Design review of a minibinder for a bacterial ferritin/DPS protein

The target is a bacterial ferritin/DPS domain-containing protein, or possibly one domain of it, with the sequence: MESKLNAYLSDLVVFYHKLQSFHWYIAGHTLLETHGKLEEYYNMINAQIDDVAEVMLMNGYHPVATLEEFKNNSSIKEAKGEFNTDVKAVYTELCNDFHYLLDAVVSIKEAADEVSSYQISSSMDEYISAYKKVIWMIEQTMM

The starting design was a 73-residue minibinder with the sequence: GKLEEAEREAQELLDLLEENEREFDEYAREYAELAERGASEEAARQFRKDERHFLRVREWILRRAAEILAEAQ

Computed backbone of the complex, before any changes:
């Protein structure tokens, strides 16, 4: 349980920064809309970081807390810091990352249910809903 | 050739800039109308963030297009 939660927390921290980086460097079509959407996404992820870390502490788990730990525990691929004109490629990569996060929270929910950890399971339901909504909206944007 | 490819790449960036300028000009006009009626501090802050980002992108596009052409000569 603890290692799954720390991997997810670490993924959230890396993904939060990745979204900020995309927000700083986006230079493609639909510039203003995409710039705003990236900010909405990293604000959502930032709120989840705080929530997950606190829920871990409430349940007697120990969240990792250093950038080195976050980077070493995460499977999310960081983006190079350079101006990016390919908005569709950015949305495609984010969609893949959100699918990865969705799979992670489903796995955590299953593990939490096995040990009757209902607070963690309920928290995962909220993230599942959020990620499904974002994935659906990104897919509509790319159509 | 090498120069023809560079000219095409530079022109694609300049076409993108024209699109971005049209979008920003429309956004700036909409904001100016809002500001005449009393824009909130949040709306003003958002406009400045969007303007700053647009200006950075514009500067990068112009510089990058010039670099592409210079490298090919």
């Amino acid at each position: 349980m603890e290692s799954k939660l720390n991997a997810y927390l670490s993924d959230l921290v890396v993904f939060y920064h990745k979204l900020q980086s995309f927000h700083w460097y986006i230079a493609g079509h639909t510039l203003l809309e995409t710039h705003g959407k990236l900010e909405e996404y990293y604000n959502m992820i930032n709120a989840q970081i705080d929530d997950v870390a606190e829920v871990m502490l409430m349940n007697g788990y120990h969240p990792v807390a250093t950038l080195e730990e976050f980077k070493n525990n995460s499977s999310i691929k960081e983006a190079k810091g350079e101006f990016n004109t390919d908005v569709k490629a950015v949305y495609t990569e984010l969609c893949n990352d959100f699918h990865y996060l969705l799979d992670a929270v489903v796995s955590i929910k299953e593990a939490a249910d096995e040990v009757s950890s209902y607070q963690i399971s309920s928290s995962m339901d909220e993230y599942i809903s959020a990620y499904k909504k974002v994935i659906w909206m990104i897919e509509q944007t790319m159509m | 050739g090498k120069l023809e490819e560079a000219e095409r790449e530079a022109q694609e960036l300049l076409d993108l800039l024209e699109e971005n300028e049209r979008e920003f000009d429309e956004y700036a006009r909409e904001y100016a109308e809002l500001a005449e009626r009393g824009a909130s501090e949040e709306a003003a802050r958002q406009f400045r963030k969007d303007e700053r980002h647009f200006l950075r992108v514009r500067e990068w596009i112009l510089r990058r297009a010039a670099e592409i052409l210079a490298e090919a000569q």

The site on the target comprises a loop from I26 to T30, the adjoining helix carrying L31, L32, H35 and E39, and another loop bearing F83 and T85. The binder met it with two helices. All structures and binding effects described here were computed, not measured. Each variant was made from the best design so far and compared with it, and only improvements were carried forward. Residues belong to the binder unless assigned to the target.

L16->Q/D50->Y/H53->T lowered computed binding sharply. Originally, L16 on helix 1 lay against target G28, H29 and T85, and D50 on helix 2 against target L32. H53 nestled among target I26, L31 and H35 and hydrogen-bonded to the I26 backbone. The variant could not be placed reliably, and no single substitution can be blamed.

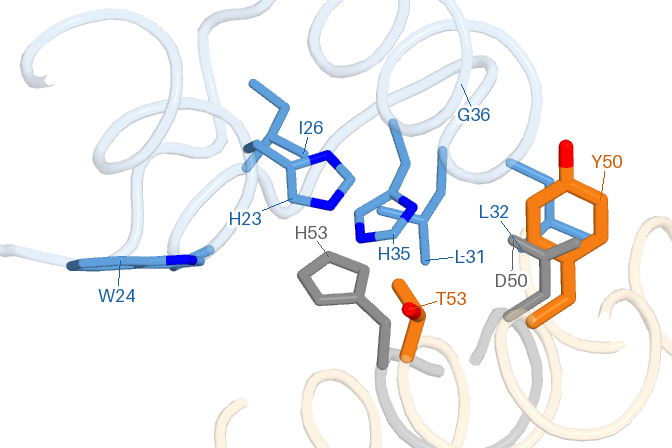
H53->T and D50->Y near target I26, L31, L32 and H35, with old side chains in gray, new ones in orange and target residues in blue. The close-ups each come from a single predicted structure, whose polar contacts are dashed; the text counts only contacts that most of the models share.

K2->R left computed binding about the same. Neither side chain, at the start of helix 1, kept any contact with the target.

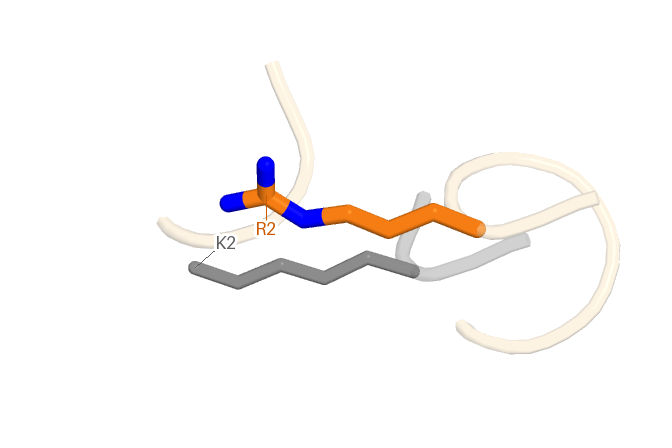
K2->R, with no target residue near enough to be drawn.

Y27->W/V57->L was expected to be a much weaker binder. Y27 on helix 1 had rested on target L32, and V57 on helix 2 on target A27 and L31. Both replacements are larger, so crowding is plausible, but there was no dependable model of the complex to show it.

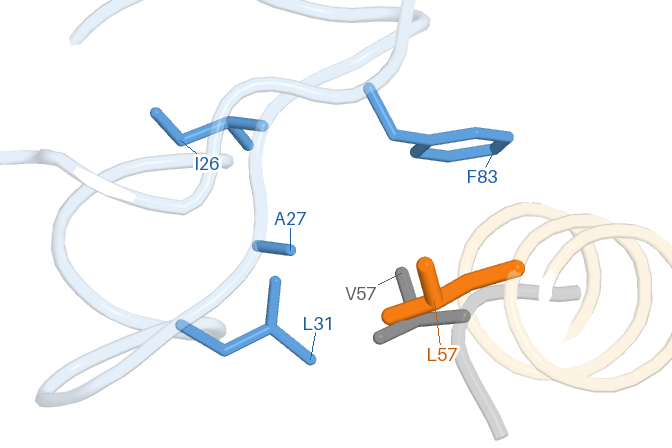
V57->L beside target I26, A27, L31 and F83.

For H53->D/R56->M, the predicted effect was strongly negative, and the binder's position became uncertain. R56 had only grazed target F83, which makes H53 the likelier cause. A charged aspartate can neither donate a side-chain hydrogen bond nor cover nonpolar surface as the histidine ring did.

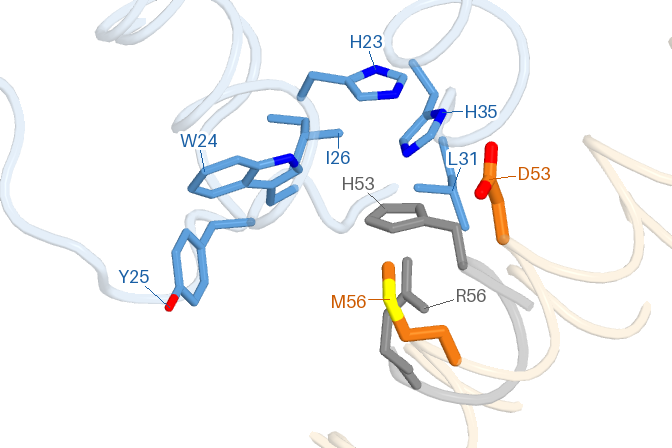
H53->D and R56->M near target H23, I26, L31 and H35.

N20->I was predicted to be roughly neutral. Both residues at this helix 1 position leaned on target L31, and the more hydrophobic one brought no evident benefit.

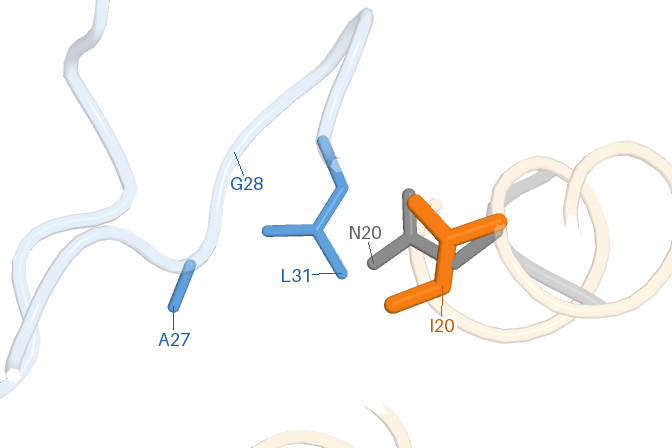
N20->I beside target A27, G28 and L31.

Computed binding fell steeply with E23->S/Y27->W/F54->N. E23 had lightly brushed target T30, L31 and L32, and F54 had brushed target L31. As in the earlier variant with tryptophan at 27, no reliable complex emerged. The bulky ring may fit poorly against target L32, although it was never tested alone.

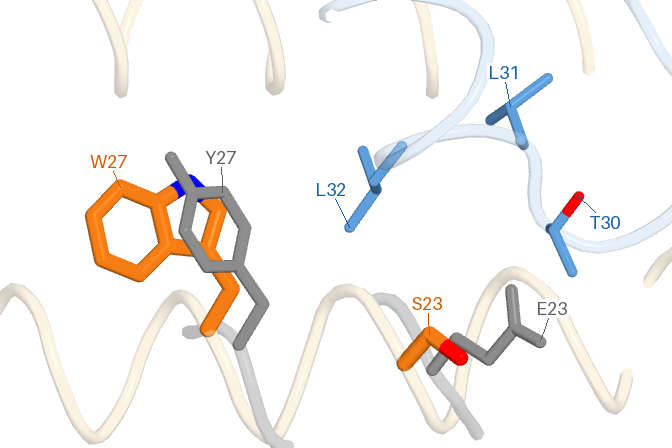
E23->S and Y27->W near target T30, L31 and L32.

L13->V/E19->D/D50->E was expected to be a weaker binder. Position 13 lost a marginal contact with target T85, while D19 preserved the hydrogen bond to target H29. The longer E50 gained a hydrogen bond to target H35 but brought its negative charge close to target E39, a repulsion that may have outweighed the gain.

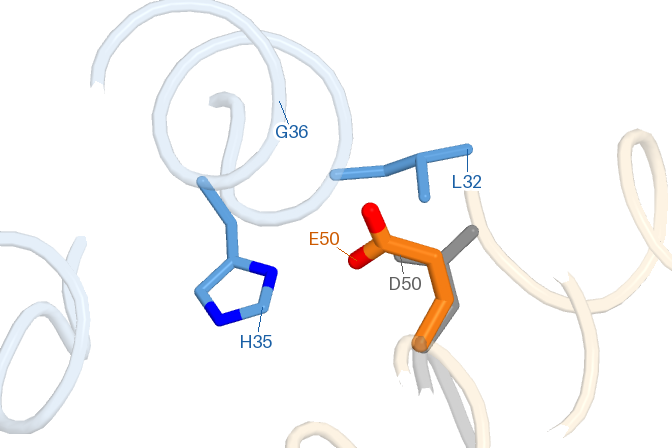
D50->E beside target L32, H35 and G36.

With D50->N/I61->K, computed binding went up, making this the best design so far. N50 stayed against target L32 and hydrogen-bonded to target H35 without carrying a negative charge. Further along helix 2, where I61 had made no lasting contact, K61 lay against target A27 and bonded to its backbone. N20 also gained a hydrogen bond to the backbone of target G28. Either substitution, or both, could account for the improvement.

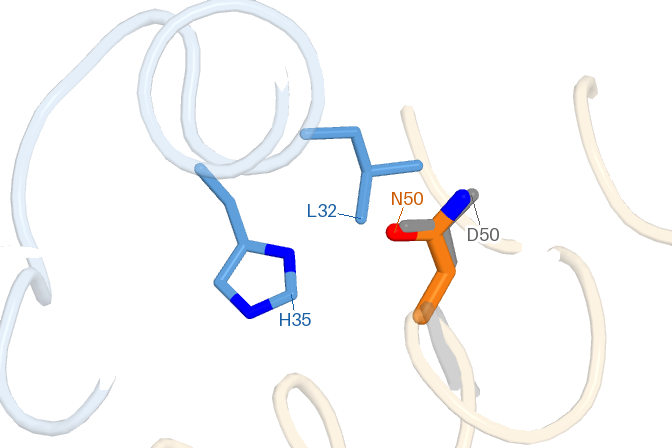
D50->N beside target L32 and H35.

L16->I/R37->E/A39->G made little difference to computed binding. Isoleucine covered target G28, H29 and T85 as leucine had, and positions 37 and 39 did not engage the target. E19 gained a hydrogen bond to the backbone of target T30, while K61 lost its packing against target A27.

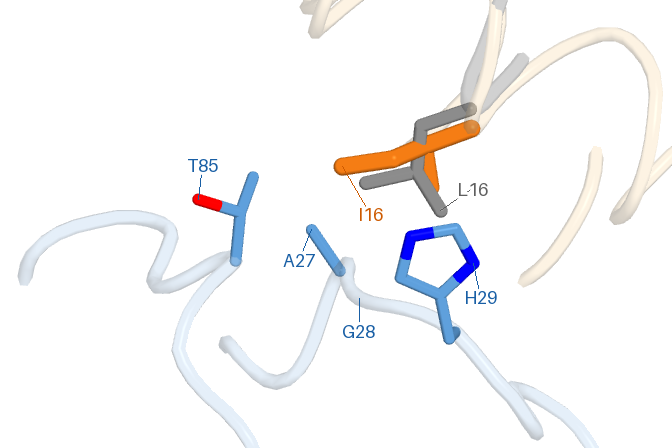
L16->I beside target G28, H29 and T85.

E7->R/N20->I/Y27->E had a large negative predicted effect. Position 7 was outside the interface, and E27 still met target L32. Isoleucine at 20, tolerated earlier, now removed the hydrogen bond to target G28 that N20 had since acquired, which may explain the difference. The bond from N50 to target H35 also disappeared, as did the packing of V57 and K61 against target F83 and A27, respectively.

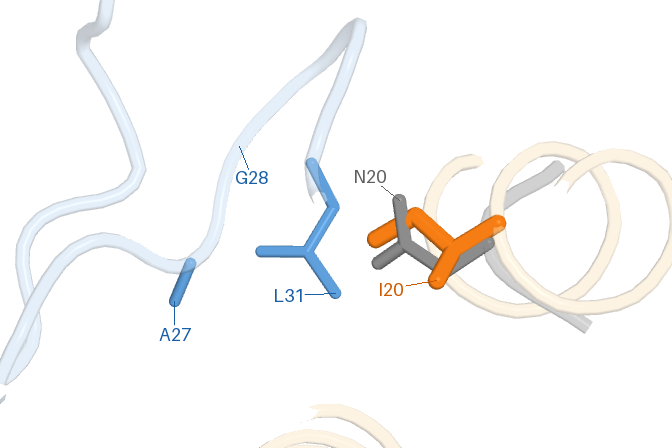
N20->I near target A27, G28 and L31.

Y27->E/R45->Y/Q46->R was expected to be a stronger binder and became the best design so far. E27 remained on target L32, now joined by F24. On helix 2, Y45 brushed target E39, while position 46 lost its slight contact there. K49, already salt-bridged to target E39, settled against it and hydrogen-bonded to target Y42. The gain may have come through these neighbors, but no one substitution can be credited.

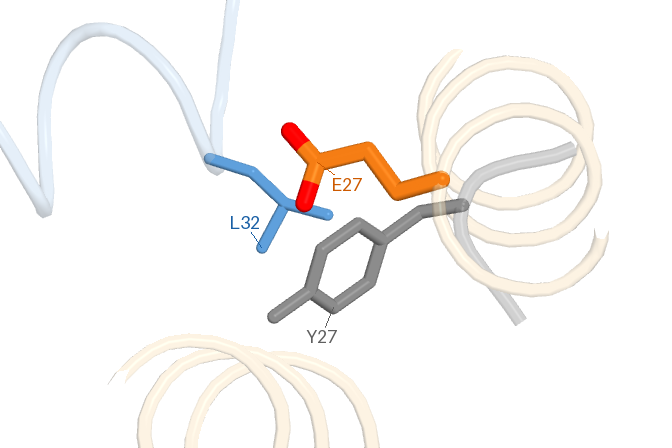
Y27->E beside target L32.

K49->E left computed binding essentially unchanged. The charge reversal removed the salt bridge to target E39 and the bond to target Y42, leaving only a faint contact with target H35. Y45 formed a hydrogen bond to target E39, which may have compensated.

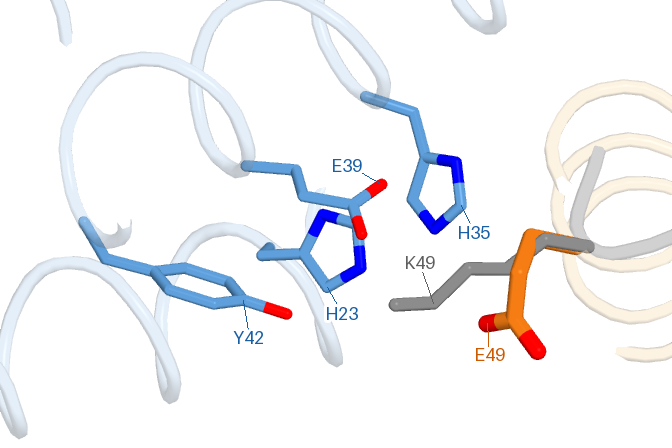
K49->E near target H23, H35, E39 and Y42.

N20->Q/E33->R sent computed binding far down. Position 33 made no stable contact before or after. Q20 still touched target L31 but lost the hydrogen bond to target G28, and L16 lost contact with that glycine too. Glutamine's extra methylene probably put its amide out of register with the loop.

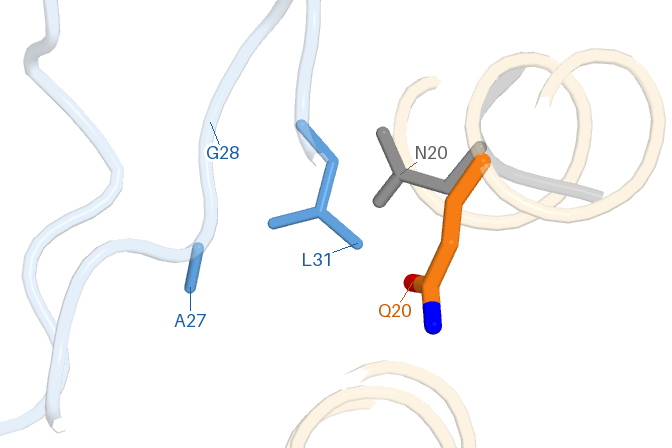
N20->Q beside target A27, G28 and L31.

The predicted effect of K49->R was positive, and this became the best design so far. Arginine kept the salt bridge to target E39 and also lay against target H23 and H35, plausibly because its broad, flat guanidinium suits histidine rings. Y45 now pressed against target E39 and hydrogen-bonded to it. N50 lost its bond to target H35, so that bond appears dispensable.

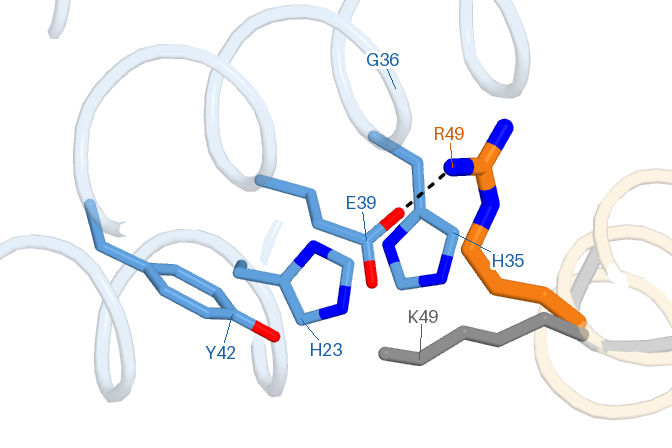
K49->R among target H23, H35, E39 and Y42.

F24->E/R49->E/K61->R was expected to be a far weaker binder. It put a charge where F24 had covered target L32, reversed the charge facing target E39, and altered the residue bonded to target A27. With no trustworthy model of the complex, these effects could not be separated.

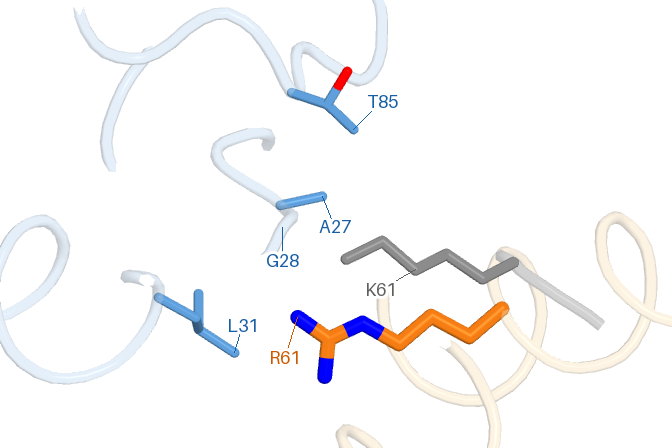
K61->R near target A27, G28, L31 and T85.

L16->R alone cut computed binding heavily. Arginine retained contact with target H29 but not G28 or T85, and E19 no longer rested against target H29. Together with the isoleucine and glutamine variants, this suggests that the spot between the target's loops prefers a compact nonpolar side chain.

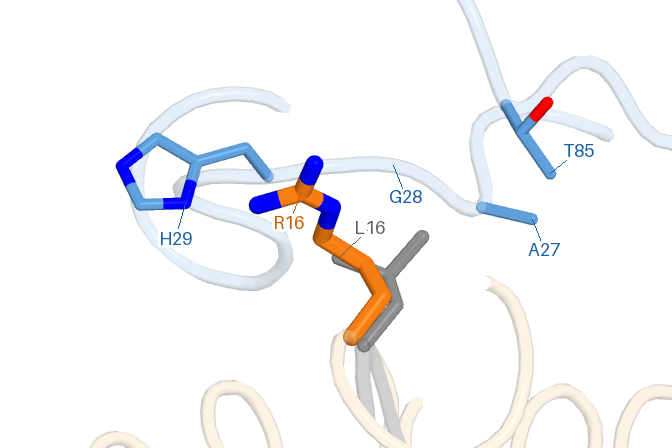
L16->R beside target G28, H29 and T85.

For F24->L/H53->Q/W60->F, the predicted effect was strongly negative. F24 had covered target L32, H53 had bonded to target I26, and W60 had spanned target A27, F83 and T85. The modelled binder moved to another surface, with Q53 on target D103, F60 on target S75, I76 and K77, and L24 disengaged. The original rings probably helped to fix it at the site.

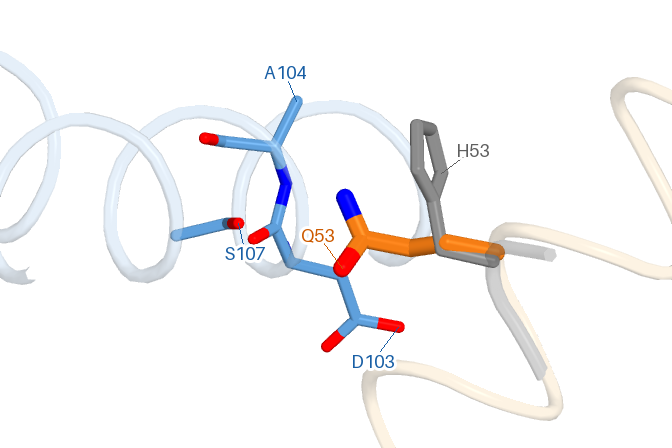
H53->Q near target D103, A104 and S107, with the old binder laid onto the new pose.

Computed binding went down with Y45->R/R49->K/N50->H. K49 kept the salt bridge but lacked arginine's contacts with target H23 and H35, and R45 did not replace tyrosine's hold on target E39. H50 still met target L32. The salt bridge alone seemed to be worth less than the fuller set of contacts around it.

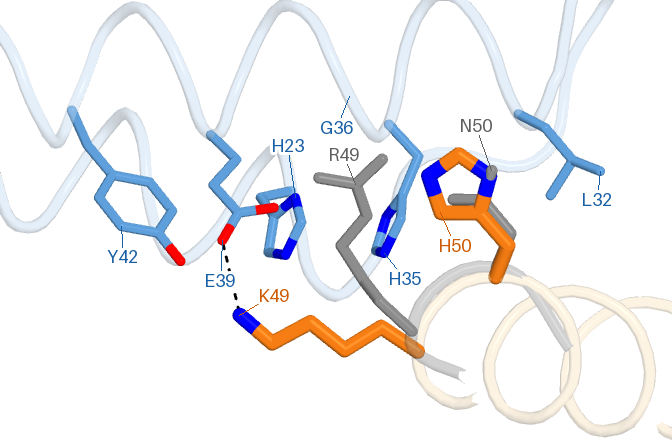
R49->K and N50->H near target H23, L32, H35 and E39.

E27->Y/R56->H was expected to bind much more weakly. Tyrosine still rested on target L32, and position 56 remained peripheral. F24 lost contact with target L32, E23 its bond to the backbone of target E33, and Y45 its bond to target E39. However, R49 gained hydrogen bonds to target H23 and Y42, and N50 to target H35, so the contacts do not readily explain so large a drop.

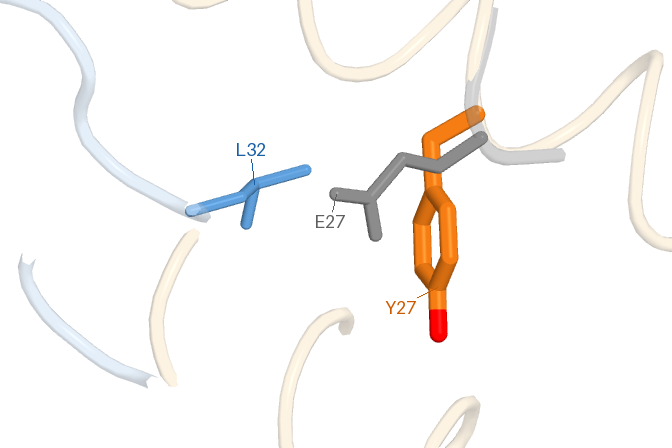
E27->Y beside target L32.

The best design overall carried Y27->E/R45->Y/Q46->R/K49->R/D50->N/I61->K. It had a confidently modelled interface and was expected to be a much stronger binder than the start. Its sequence was: GKLEEAEREAQELLDLLEENEREFDEEAREYAELAERGASEEAAYRFRRNERHFLRVREWKLRRAAEILAEAQ

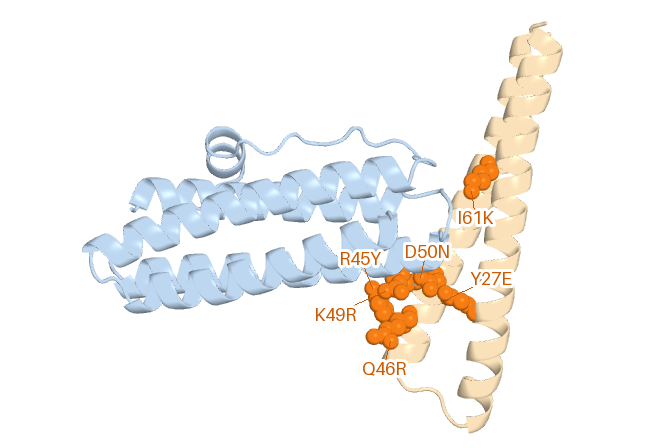
The whole final complex, with the target in pale blue, the binder in pale orange and side chains that differ from the start as orange spheres.

The predictions favor a binder that covers the target's nonpolar side chains while hydrogen-bonding to the backbone from target I26 to E33. On helix 1, that means leucine or isoleucine at 16, E19 against target H29, and asparagine at 20 to reach target G28. E23 bonds to the backbone of target L31 to E33, with F24 and E27 around target L32. On helix 2, they favor H53 at target I26, and V57, W60 and K61 around target A27. They also favor a neutral asparagine at 50, with tyrosine at 45 and arginine at 49 facing target E39. Of the retained substitutions, only K49->R improved computed binding in isolation.

The predictions argue against arginine at 16 and, less directly because the substitutions came in groups, against replacing H53, losing the bond from N20 to target G28, enlarging 27 or 57, or extending an acid from 50 toward target E39.